Scientist: The binder covers a mostly helical face of a bacterial response regulatory domain-containing protein, where methionines and a leucine lie among polar and charged side chains.

The target sequence is MPDQKPIKILLMEDETMLSSMYQTKFKNEGLVVATAPDGEAGLAKAKAEQFDIVLVDIIMPKLDGFAALKELRSLEQYKTTPIILLTNLGQEEDIKKGQSLGATDYLVKANFTPSQVAAKIKEILSQSKK

The starting minibinder, 72 residues in four helices, is MTEKEKAYVEAAKKILRENKDKLKTEEGRNSVIERIDEVLRKEGASIDDFAAIVLNEKNRDLFFEELRRIAQ

In silico complex, binder last:
């Protein structure tokens, strides 16, 4: 068996073509990704298995990303797991709110290509293992 | 958009339109995006360049409106 498991990502993103852009890049980087189209589906998947990192868009139907982040942090399973807000919202107030709710990082989509998001994931996970 | 950026978007739209039936599933969408990335790489670009154009604040709404139309 391989010595290390591949990094498992949960991506909560409701825009299907954008989700596929991230999935394609993450797969090419050797990352395993599961997706959810909203916060309700995302939380259900997060509870059903352990992910190494969770990426959450804020603007989603049913349960938005702030609510999803808050729910995840209330779970012992995800108390210390990296959770990144990956979103179009870039105002200082939104960033501060994400931080106060326990986001590990806040990435504005327009500022990070899919490759740069993948690199950030690997960076964060390498730091948590050191 | 620059002329190169317009060409990238039009190439991606052409591939999306030609593969409309595949866009109904996650697997199909992923395969179409992989095809777009492959085509862009022949031009010295990648899906990153396409994503940057699409996610630019000025272009974002127009692209996703067009994408919804293609994926009908």
């Amino acid at each position: 068996m391989p010595d290390q498991k591949p990094i498992k990502i949960l991506l909560m993103e409701d825009e299907t073509m954008l989700s596929s852009m991230y999935q394609t890049k993450f797969k090419n980087e050797g990352l395993v990704v599961a997706t959810a189209p909203d916060g309700e589906a995302g939380l259900a998947k997060a509870k059903a298995e352990q992910f190494d990192i969770v990426l959450v868009d804020i603007i989603m139907p049913k349960l938005d990303g702030f609510a999803a982040l808050k729910e995840l942090r209330s779970l012992e399973q995800y108390k210390t797991t990296p959770i990144i807000l990956l979103t179009n919202l870039g105002q200082e107030e939104d960033i501060k709110k994400g931080q106060s709710l326990g986001a590990t990082d806040y990435l504005v989509k327009a500022n990070f290509t899919p490759s740069q998001v993948a690199a950030k994931i690997k960076e964060i996970l390498s730091q948590s293992k050191k | 958009m620059t002329e190169k950026e317009k060409a990238y978007v039009e190439a991606a739209k052409k591939i999306l339109r030609e593969n409309k039936d595949k866009l109904k599933t996650e697997e199909g969408r992923n395969s179409v995006i992989e095809r777009i990335d492959e085509v862009l790489r022949k031009e010295g670009a990648s899906i990153d360049d396409f994503a940057a154009i699409v996610l630019n604040e000025k272009n974002r709404d127009l692209f996703f409106e067009e994408l919804r139309r293609i994926a009908q």

Colleague: Every structure and binding effect we discuss is a computed prediction, not a measurement. Each mutant of the binder is built on the running best and compared with it, and its mutations are kept only if it is predicted to bind better.

Scientist: What happens with leucine in place of Arg29, glycine in place of Ala51 and methionine in place of Phe64?

Colleague: Computed binding goes down. Leu29 keeps the arginine's contacts with target Thr16 and Met17, but Gly51 loses target Pro114, and Met64 leaves target Glu15 for Met17. Glycine may also loosen the third helix.

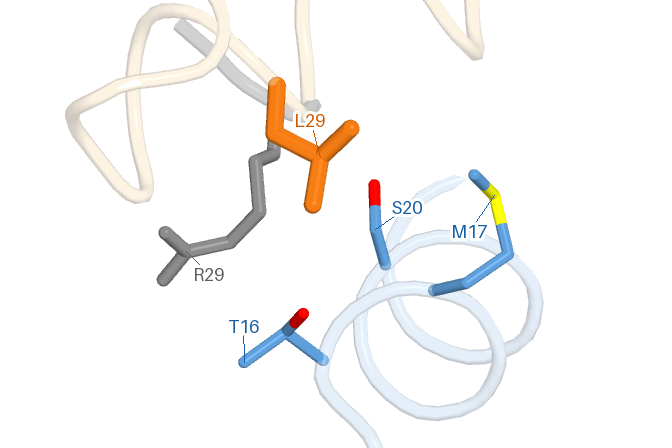
Leucine in place of Arg29 near target Thr16, Met17 and Ser20, with the old side chain gray, the new one orange and target residues blue. The close-ups each come from a single predicted structure, whose polar contacts are dashed; only those that persist from model to model count as bonds in the text.

Scientist: And tyrosine in place of Asp48, asparagine in place of Phe64 and isoleucine in place of Leu67?

Colleague: That mutant is predicted to bind far worse, and cannot be placed reliably. Asp48 hydrogen-bonds to target Ser115, backbone included, which bulky tyrosine probably cannot reproduce. Packing against target Glu15 and Met17 is also at risk.

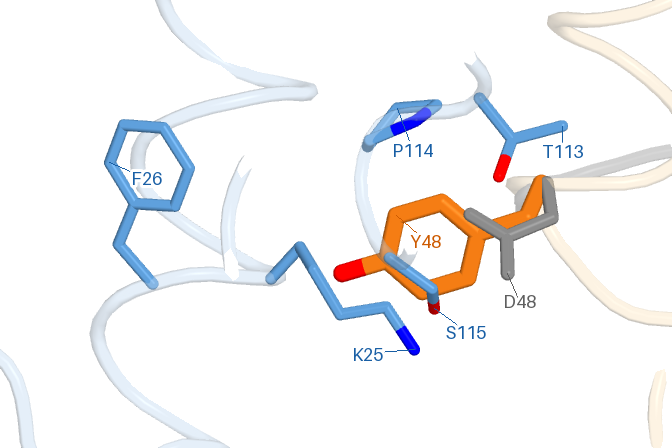
Tyrosine in place of Asp48, overlaid on the earlier pose near target Thr113 and Ser115.

Scientist: What about threonine in place of Glu26, asparagine in place of Arg29 and methionine in place of Ile47?

Colleague: The predicted effect is strongly negative. Thr26 loses the glutamate's hydrogen bonds to target Gln23 and Thr35, and Asn29 loses target Thr16, while position 47 still meets target Met21. The new second-helix side chains seem too short.

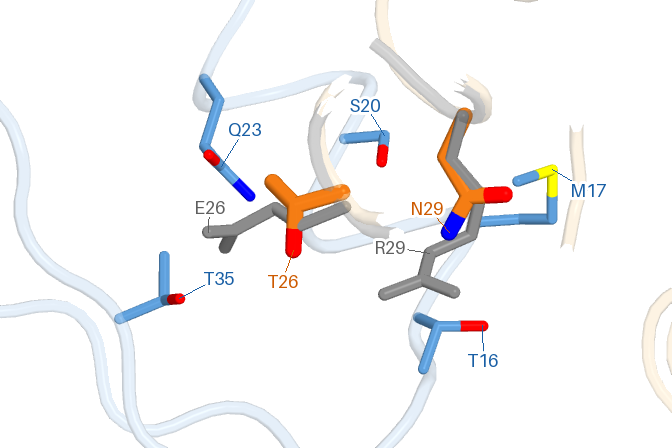
Asparagine in place of Arg29 and threonine in place of Glu26, near target Thr16, Met17, Gln23 and Thr35.

Scientist: Alanine in place of Leu23, glutamate in place of Arg29 and phenylalanine in place of Leu55?

Colleague: They are computed to be very unfavorable, leaving no dependable pose. Leu23 and Arg29 both cover target Met17, so shrinking one and reversing the other's charge may expose it.

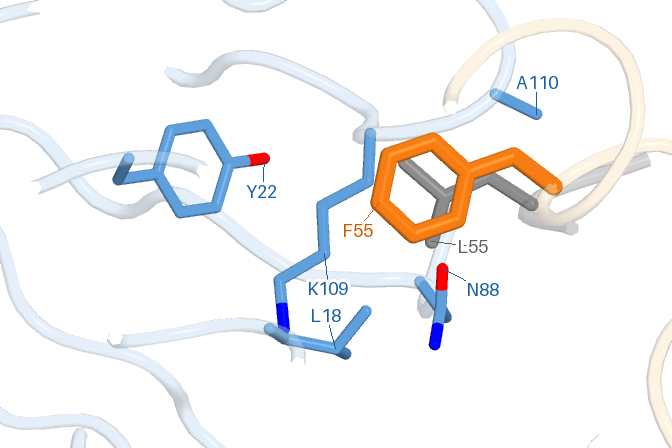
Phenylalanine in place of Leu55, near target Leu18, Tyr22 and Lys109.

Scientist: How about glycine in place of Leu23, valine in place of Ile33 and tyrosine in place of Leu55?

Colleague: Computed binding goes down sharply. Val33 and Tyr55 retain their predecessors' partners, but positions 23 and 29 both let go of target Met17, and binder Arg60 leaves target Asn88. Uncovering that methionine is a plausible cost.

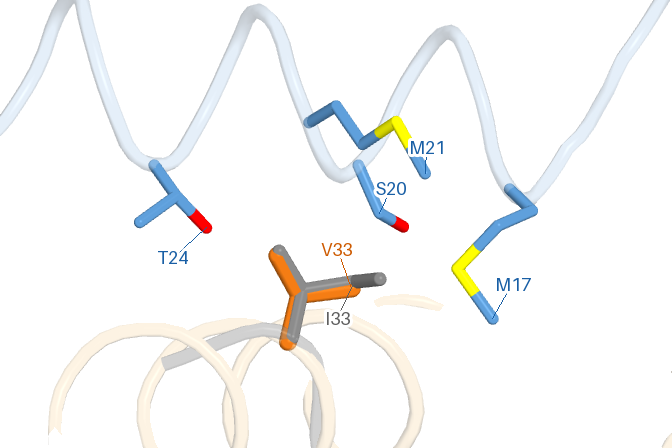
Valine in place of Ile33, near target Met17, Ser20, Met21 and Thr24.

Scientist: And valine in place of Ile15, methionine in place of Leu16 and lysine in place of Asn56?

Colleague: This mutant is predicted to bind better and becomes the running best. In the first helix, Leu16 only grazes target Met17, whereas the longer, flexible Met16 rests against it. Positions 15 and 56 have no lasting target contact before or after, though either could contribute.

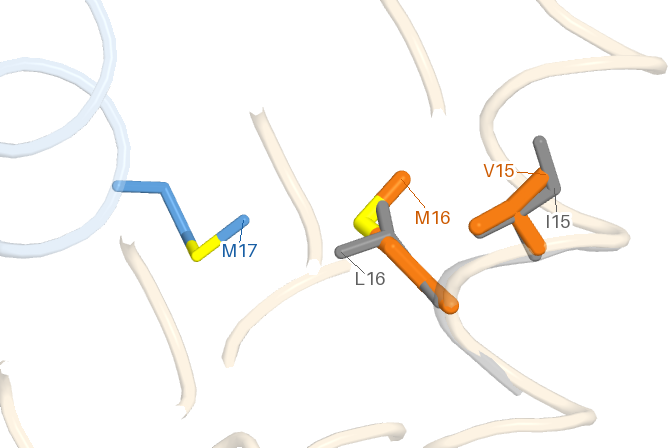
Methionine in place of Leu16 and valine in place of Ile15, near target Met17.

Scientist: What follows from threonine in place of Asn30, leucine in place of Asp48 and valine in place of Ala51?

Colleague: They are predicted to be very harmful, and the pose is uncertain. Leucine's side chain cannot hydrogen-bond to target Ser115, threonine may miss the asparagine's bonds to target Ser20 and Gln23, and valine may crowd target Pro114.

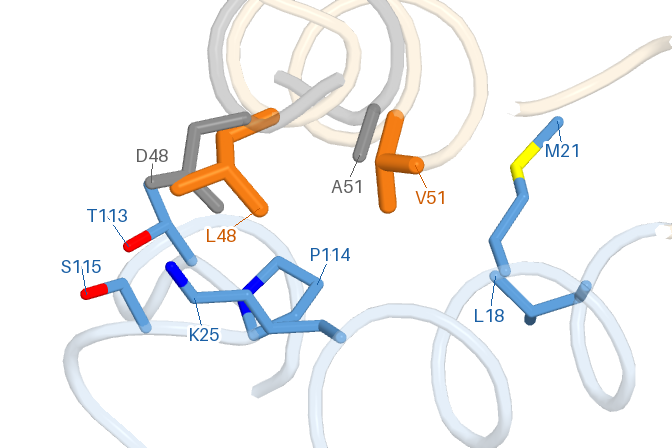
Leucine in place of Asp48 and valine in place of Ala51, near target Pro114 and Ser115.

Scientist: Arginine in place of Tyr8, leucine in place of Met16 and asparagine in place of Lys56?

Colleague: The predicted effect is negative. Leu16 again only brushes target Met17, while positions 8 and 56 stay off the target. That fits a contribution from methionine, but replacing Tyr8 could also disturb the fold.

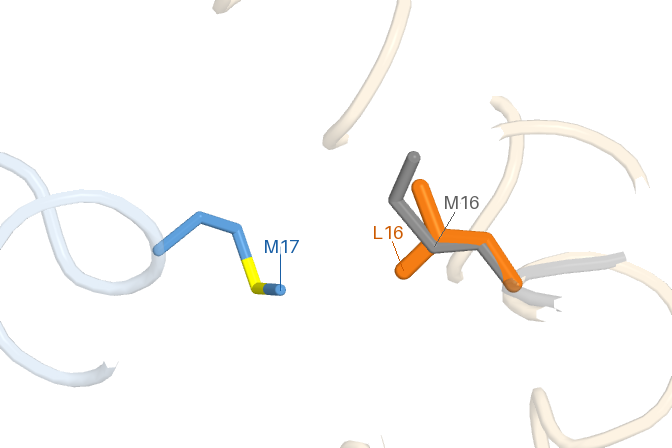
Leucine in place of Met16, beside target Met17.

Scientist: What about glutamine in place of Arg41, proline in place of Lys56 and lysine in place of Leu62?

Colleague: That is computed to be unfavorable. None of the replaced residues holds the target steadily. Pro56, in a loop, now skims target Ala110, and binder Phe64 gains target Met17 and Met21, so the contacts don't explain the decline.

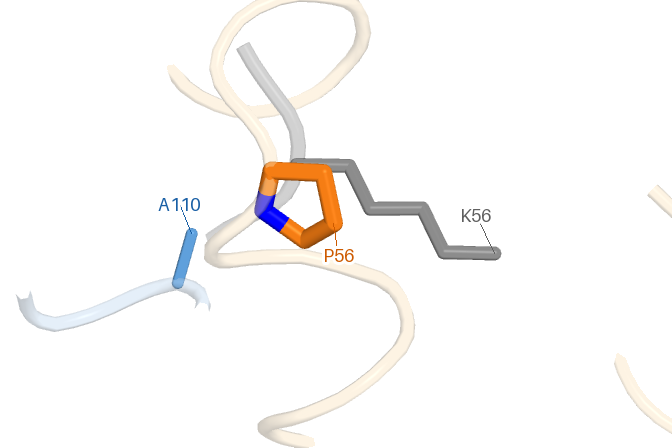
Proline in place of Lys56, beside target Ala110.

Scientist: And leucine in place of Asp48, tryptophan in place of Phe50 and isoleucine in place of Leu67?

Colleague: Computed binding goes down steeply, with no trustworthy pose. The aspartate's hydrogen-bonding group is gone again, and tryptophan may be too large where Phe50 meets target Met21.

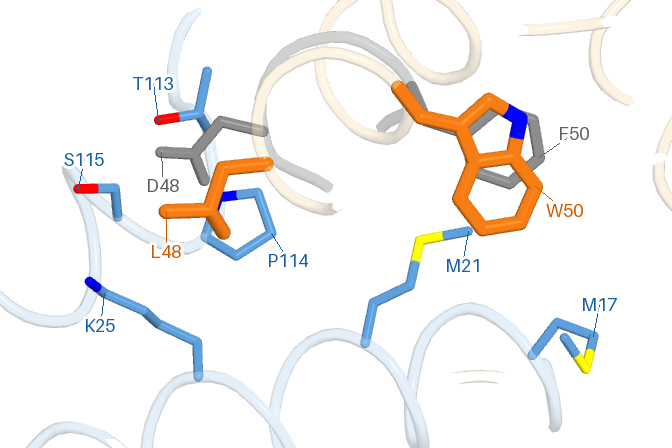
Leucine in place of Asp48 and tryptophan in place of Phe50, near target Met21 and Ser115.

Scientist: Isoleucine in place of Met16, lysine in place of Phe50 and asparagine in place of Arg68?

Colleague: The mutant is predicted to bind much worse, and its placement is unresolved. Lysine would bring charge beside nonpolar target Met21, and neutral asparagine cannot keep Arg68's salt bridge to target Glu15.

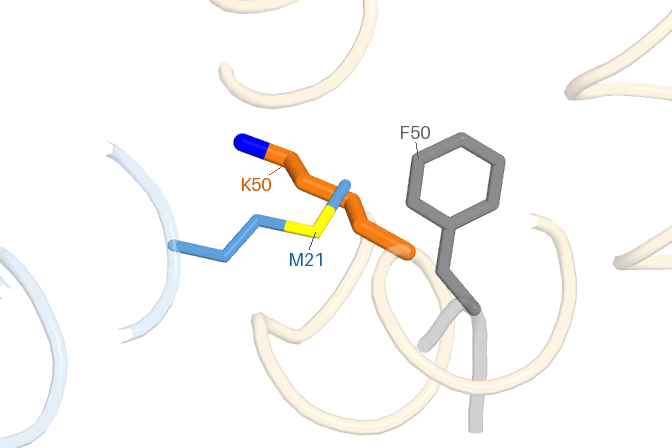
Lysine in place of Phe50, beside target Met21.

Scientist: How do methionine in place of Leu23, proline in place of Ile47 and phenylalanine in place of Leu55 fare?

Colleague: They are computed to be highly unfavorable. Met23 keeps target Met17, but Pro47 loses target Met21, and Phe55 trades target Lys109 for Thr113 and Pro114. Binder Asp48 also loses its bond to the backbone of target Ser115, perhaps because the third helix shifts.

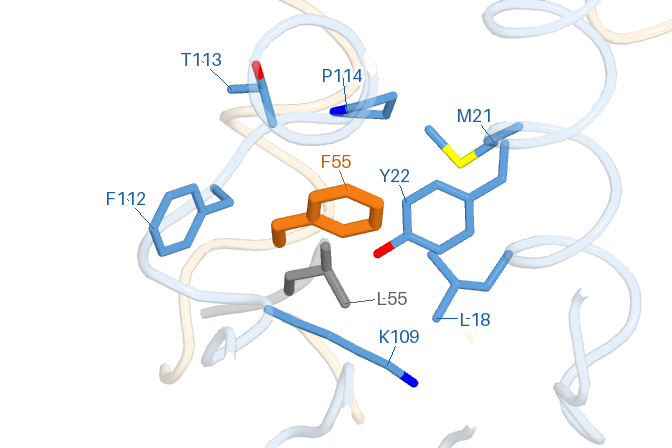
Phenylalanine in place of Leu55, near target Leu18, Lys109, Thr113 and Pro114.

Scientist: And alanine in place of Arg41, leucine in place of Phe50 and proline in place of Glu57?

Colleague: Computed binding goes up, making this the running best. Leu50 touches target Met21 more lightly than phenylalanine, Pro57 grazes target Ala110, and position 41 stays clear. Binder Glu34 loses target Thr24, but binder Asp48 gains a salt bridge to target Lys25. Removing the arginine's positive charge may favor that pairing, though no mutation is tested alone.

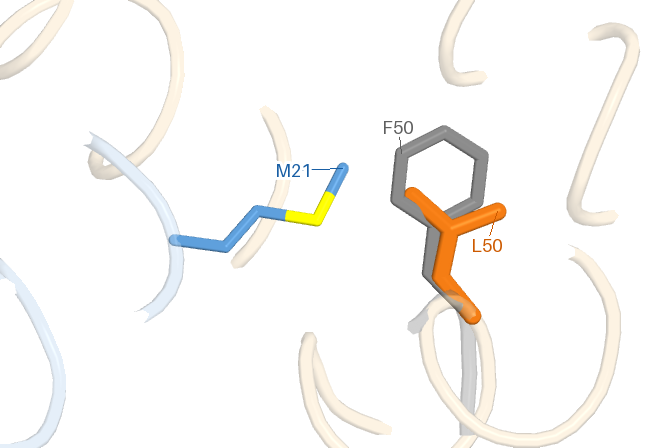
Leucine in place of Phe50, beside target Met21.

Scientist: Alanine in place of Ser31, lysine in place of Glu43 and alanine in place of Glu65?

Colleague: They are predicted to be harmless but bring no clear gain, so the running best stands. None of these positions engages the target, before or after.

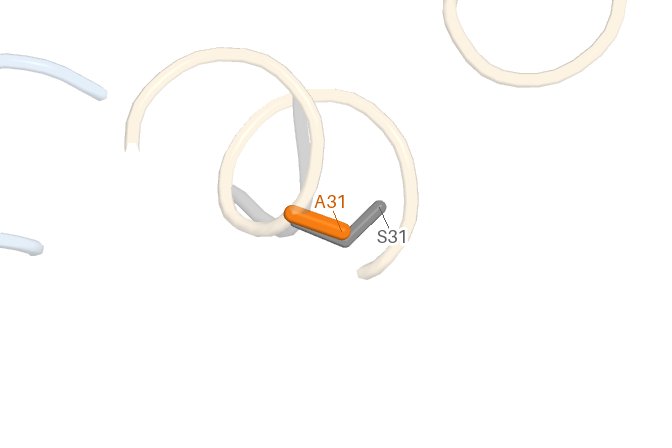
Alanine in place of Ser31, with no target residue near enough to draw.

Scientist: What about serine in place of Met16, glutamine in place of Glu26 and glutamine in place of Arg68?

Colleague: Computed binding is about unchanged, and they are not kept. Gln26 preserves the hydrogen bonds to target Gln23 and Thr35, and Gln68 replaces the salt bridge to target Glu15 with a hydrogen bond. Ser16 hardly reaches target Met17, so binder Met16 seems dispensable in this combination.

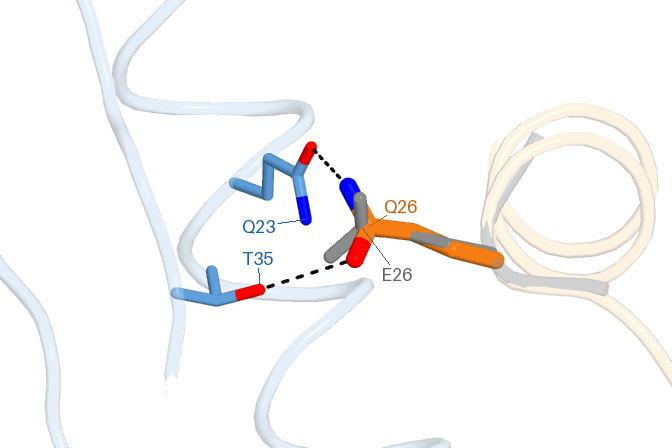
Glutamine in place of Glu26, near target Gln23 and Thr35.

Scientist: And valine in place of Ala12, arginine in place of Lys24 and isoleucine in place of Phe64?

Colleague: The predicted effect is large and negative. From the fourth helix, Phe64 lies against target Glu15 and Leu18, while Ile64 merely brushes the glutamate. The bridge to target Lys25 also disappears. The ring's reach may matter, although positions 12 and 24 could act through the fold.

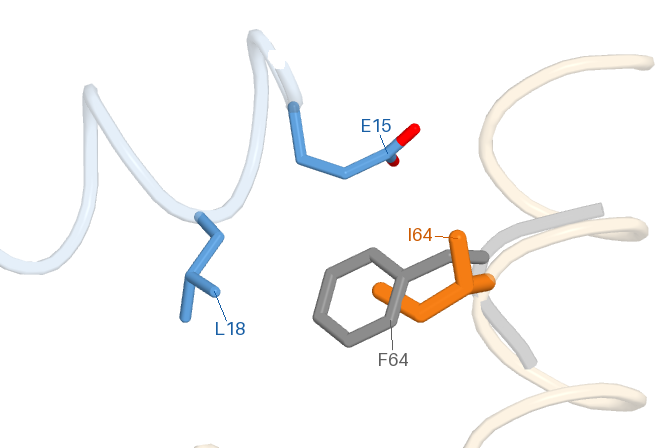
Isoleucine in place of Phe64, near target Glu15 and Leu18.

Scientist: Tyrosine in place of Leu55, asparagine in place of Arg60 and tyrosine in place of Phe64?

Colleague: Together they are predicted to be very harmful. Tyr55 adds a hydrogen bond to target Tyr22, but Asn60 scarcely reaches target Asn88 and Tyr64 loses target Leu18. Salt bridges to target Lys25 and Glu15 vanish as one to target Lys27 forms. The losses apparently outweigh the gains.

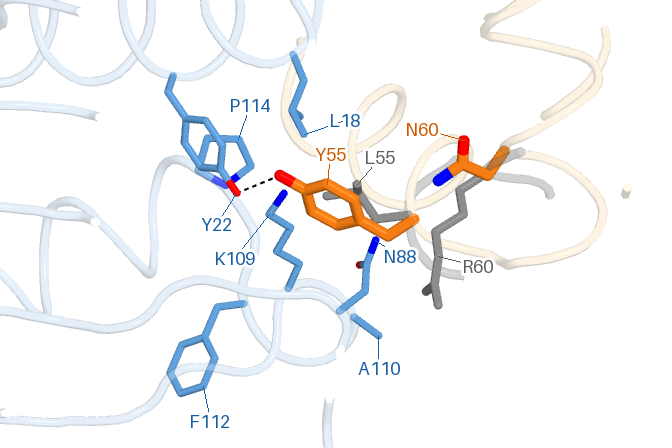
Tyrosine in place of Leu55 and asparagine in place of Arg60, near target Leu18, Tyr22 and Asn88.

Scientist: What happens with asparagine in place of Arg29, lysine in place of Asp48 and arginine in place of Lys56?

Colleague: Computed binding goes far down, and no reliable pose emerges. Lys48 would probably repel target Lys25, which the aspartate attracts, and Asn29 may again fall short of target Thr16.

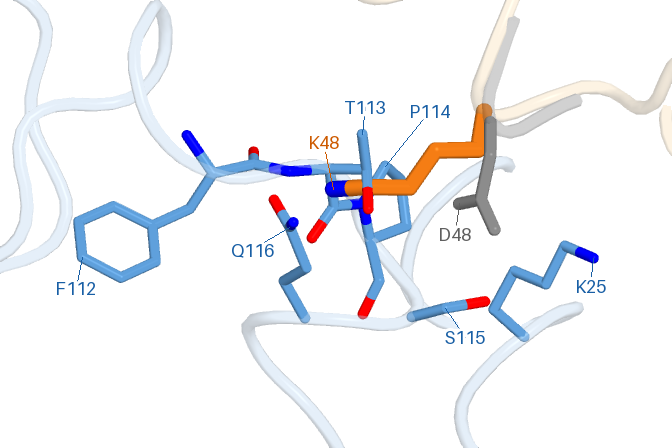
Lysine in place of Asp48, overlaid on the earlier pose near target Lys25 and Ser115.

Scientist: And leucine in place of Ile33, glutamate in place of Asp48 and glutamate in place of Ala52?

Colleague: This mutant is predicted to bind far worse, with its position in doubt. Glu48 keeps the charge but may overshoot target Ser115. Glu52 adds bulk and charge near target Thr113, and Leu33 may fit differently between target Met17 and Met21.

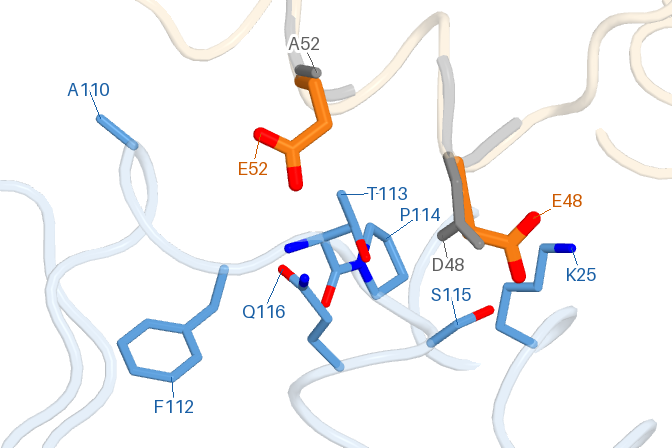
Glutamate in place of both Asp48 and Ala52, overlaid on the earlier pose near target Lys25, Thr113 and Ser115.

Scientist: Which design is best overall?

Colleague: The one with valine in place of Ile15, methionine in place of Leu16, alanine in place of Arg41, leucine in place of Phe50, lysine in place of Asn56 and proline in place of Glu57. It is predicted to bind far better than the start, with a confidently modelled interface.

Its sequence is MTEKEKAYVEAAKKVMRENKDKLKTEEGRNSVIERIDEVLAKEGASIDDLAAIVLKPKNRDLFFEELRRIAQ

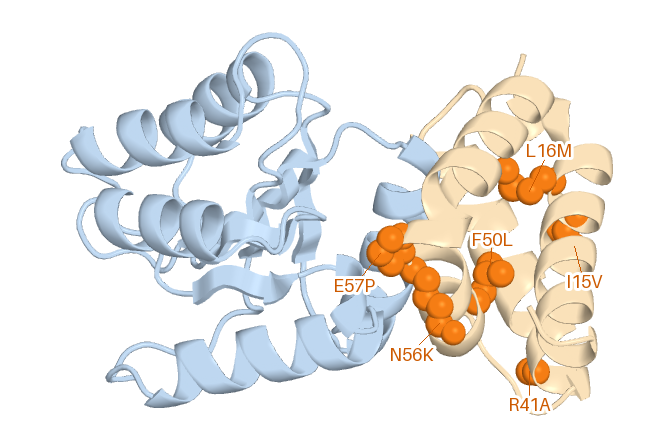
The final complex, with the target pale blue, the binder pale orange and side chains that differ from the start as orange spheres.

Scientist: So what does this target want from a binder?

Colleague: The mutations come in groups, so individual roles are inferred. The predictions favor nonpolar cover: binder Leu23, Ile33 and Leu67 around target Met17, binder Ile47 on target Met21, binder Leu55 and Phe64 on target Leu18, and small binder Ala51 against target Pro114.

Around that, they favor a short acidic side chain at binder 48, pairing with target Ser115 and Lys25. Hydrogen bonds to target Gln23 come from binder Asn30 and either glutamate or glutamine at 26. Long binder arginines at 29 and 60 reach target Thr16 and Asn88, and arginine or glutamine at 68 meets target Glu15.

They disfavor combinations that replace binder Asp48 or Phe64, shorten 23 or 29, or put an aromatic ring at 55, proline at 47 or lysine at 50.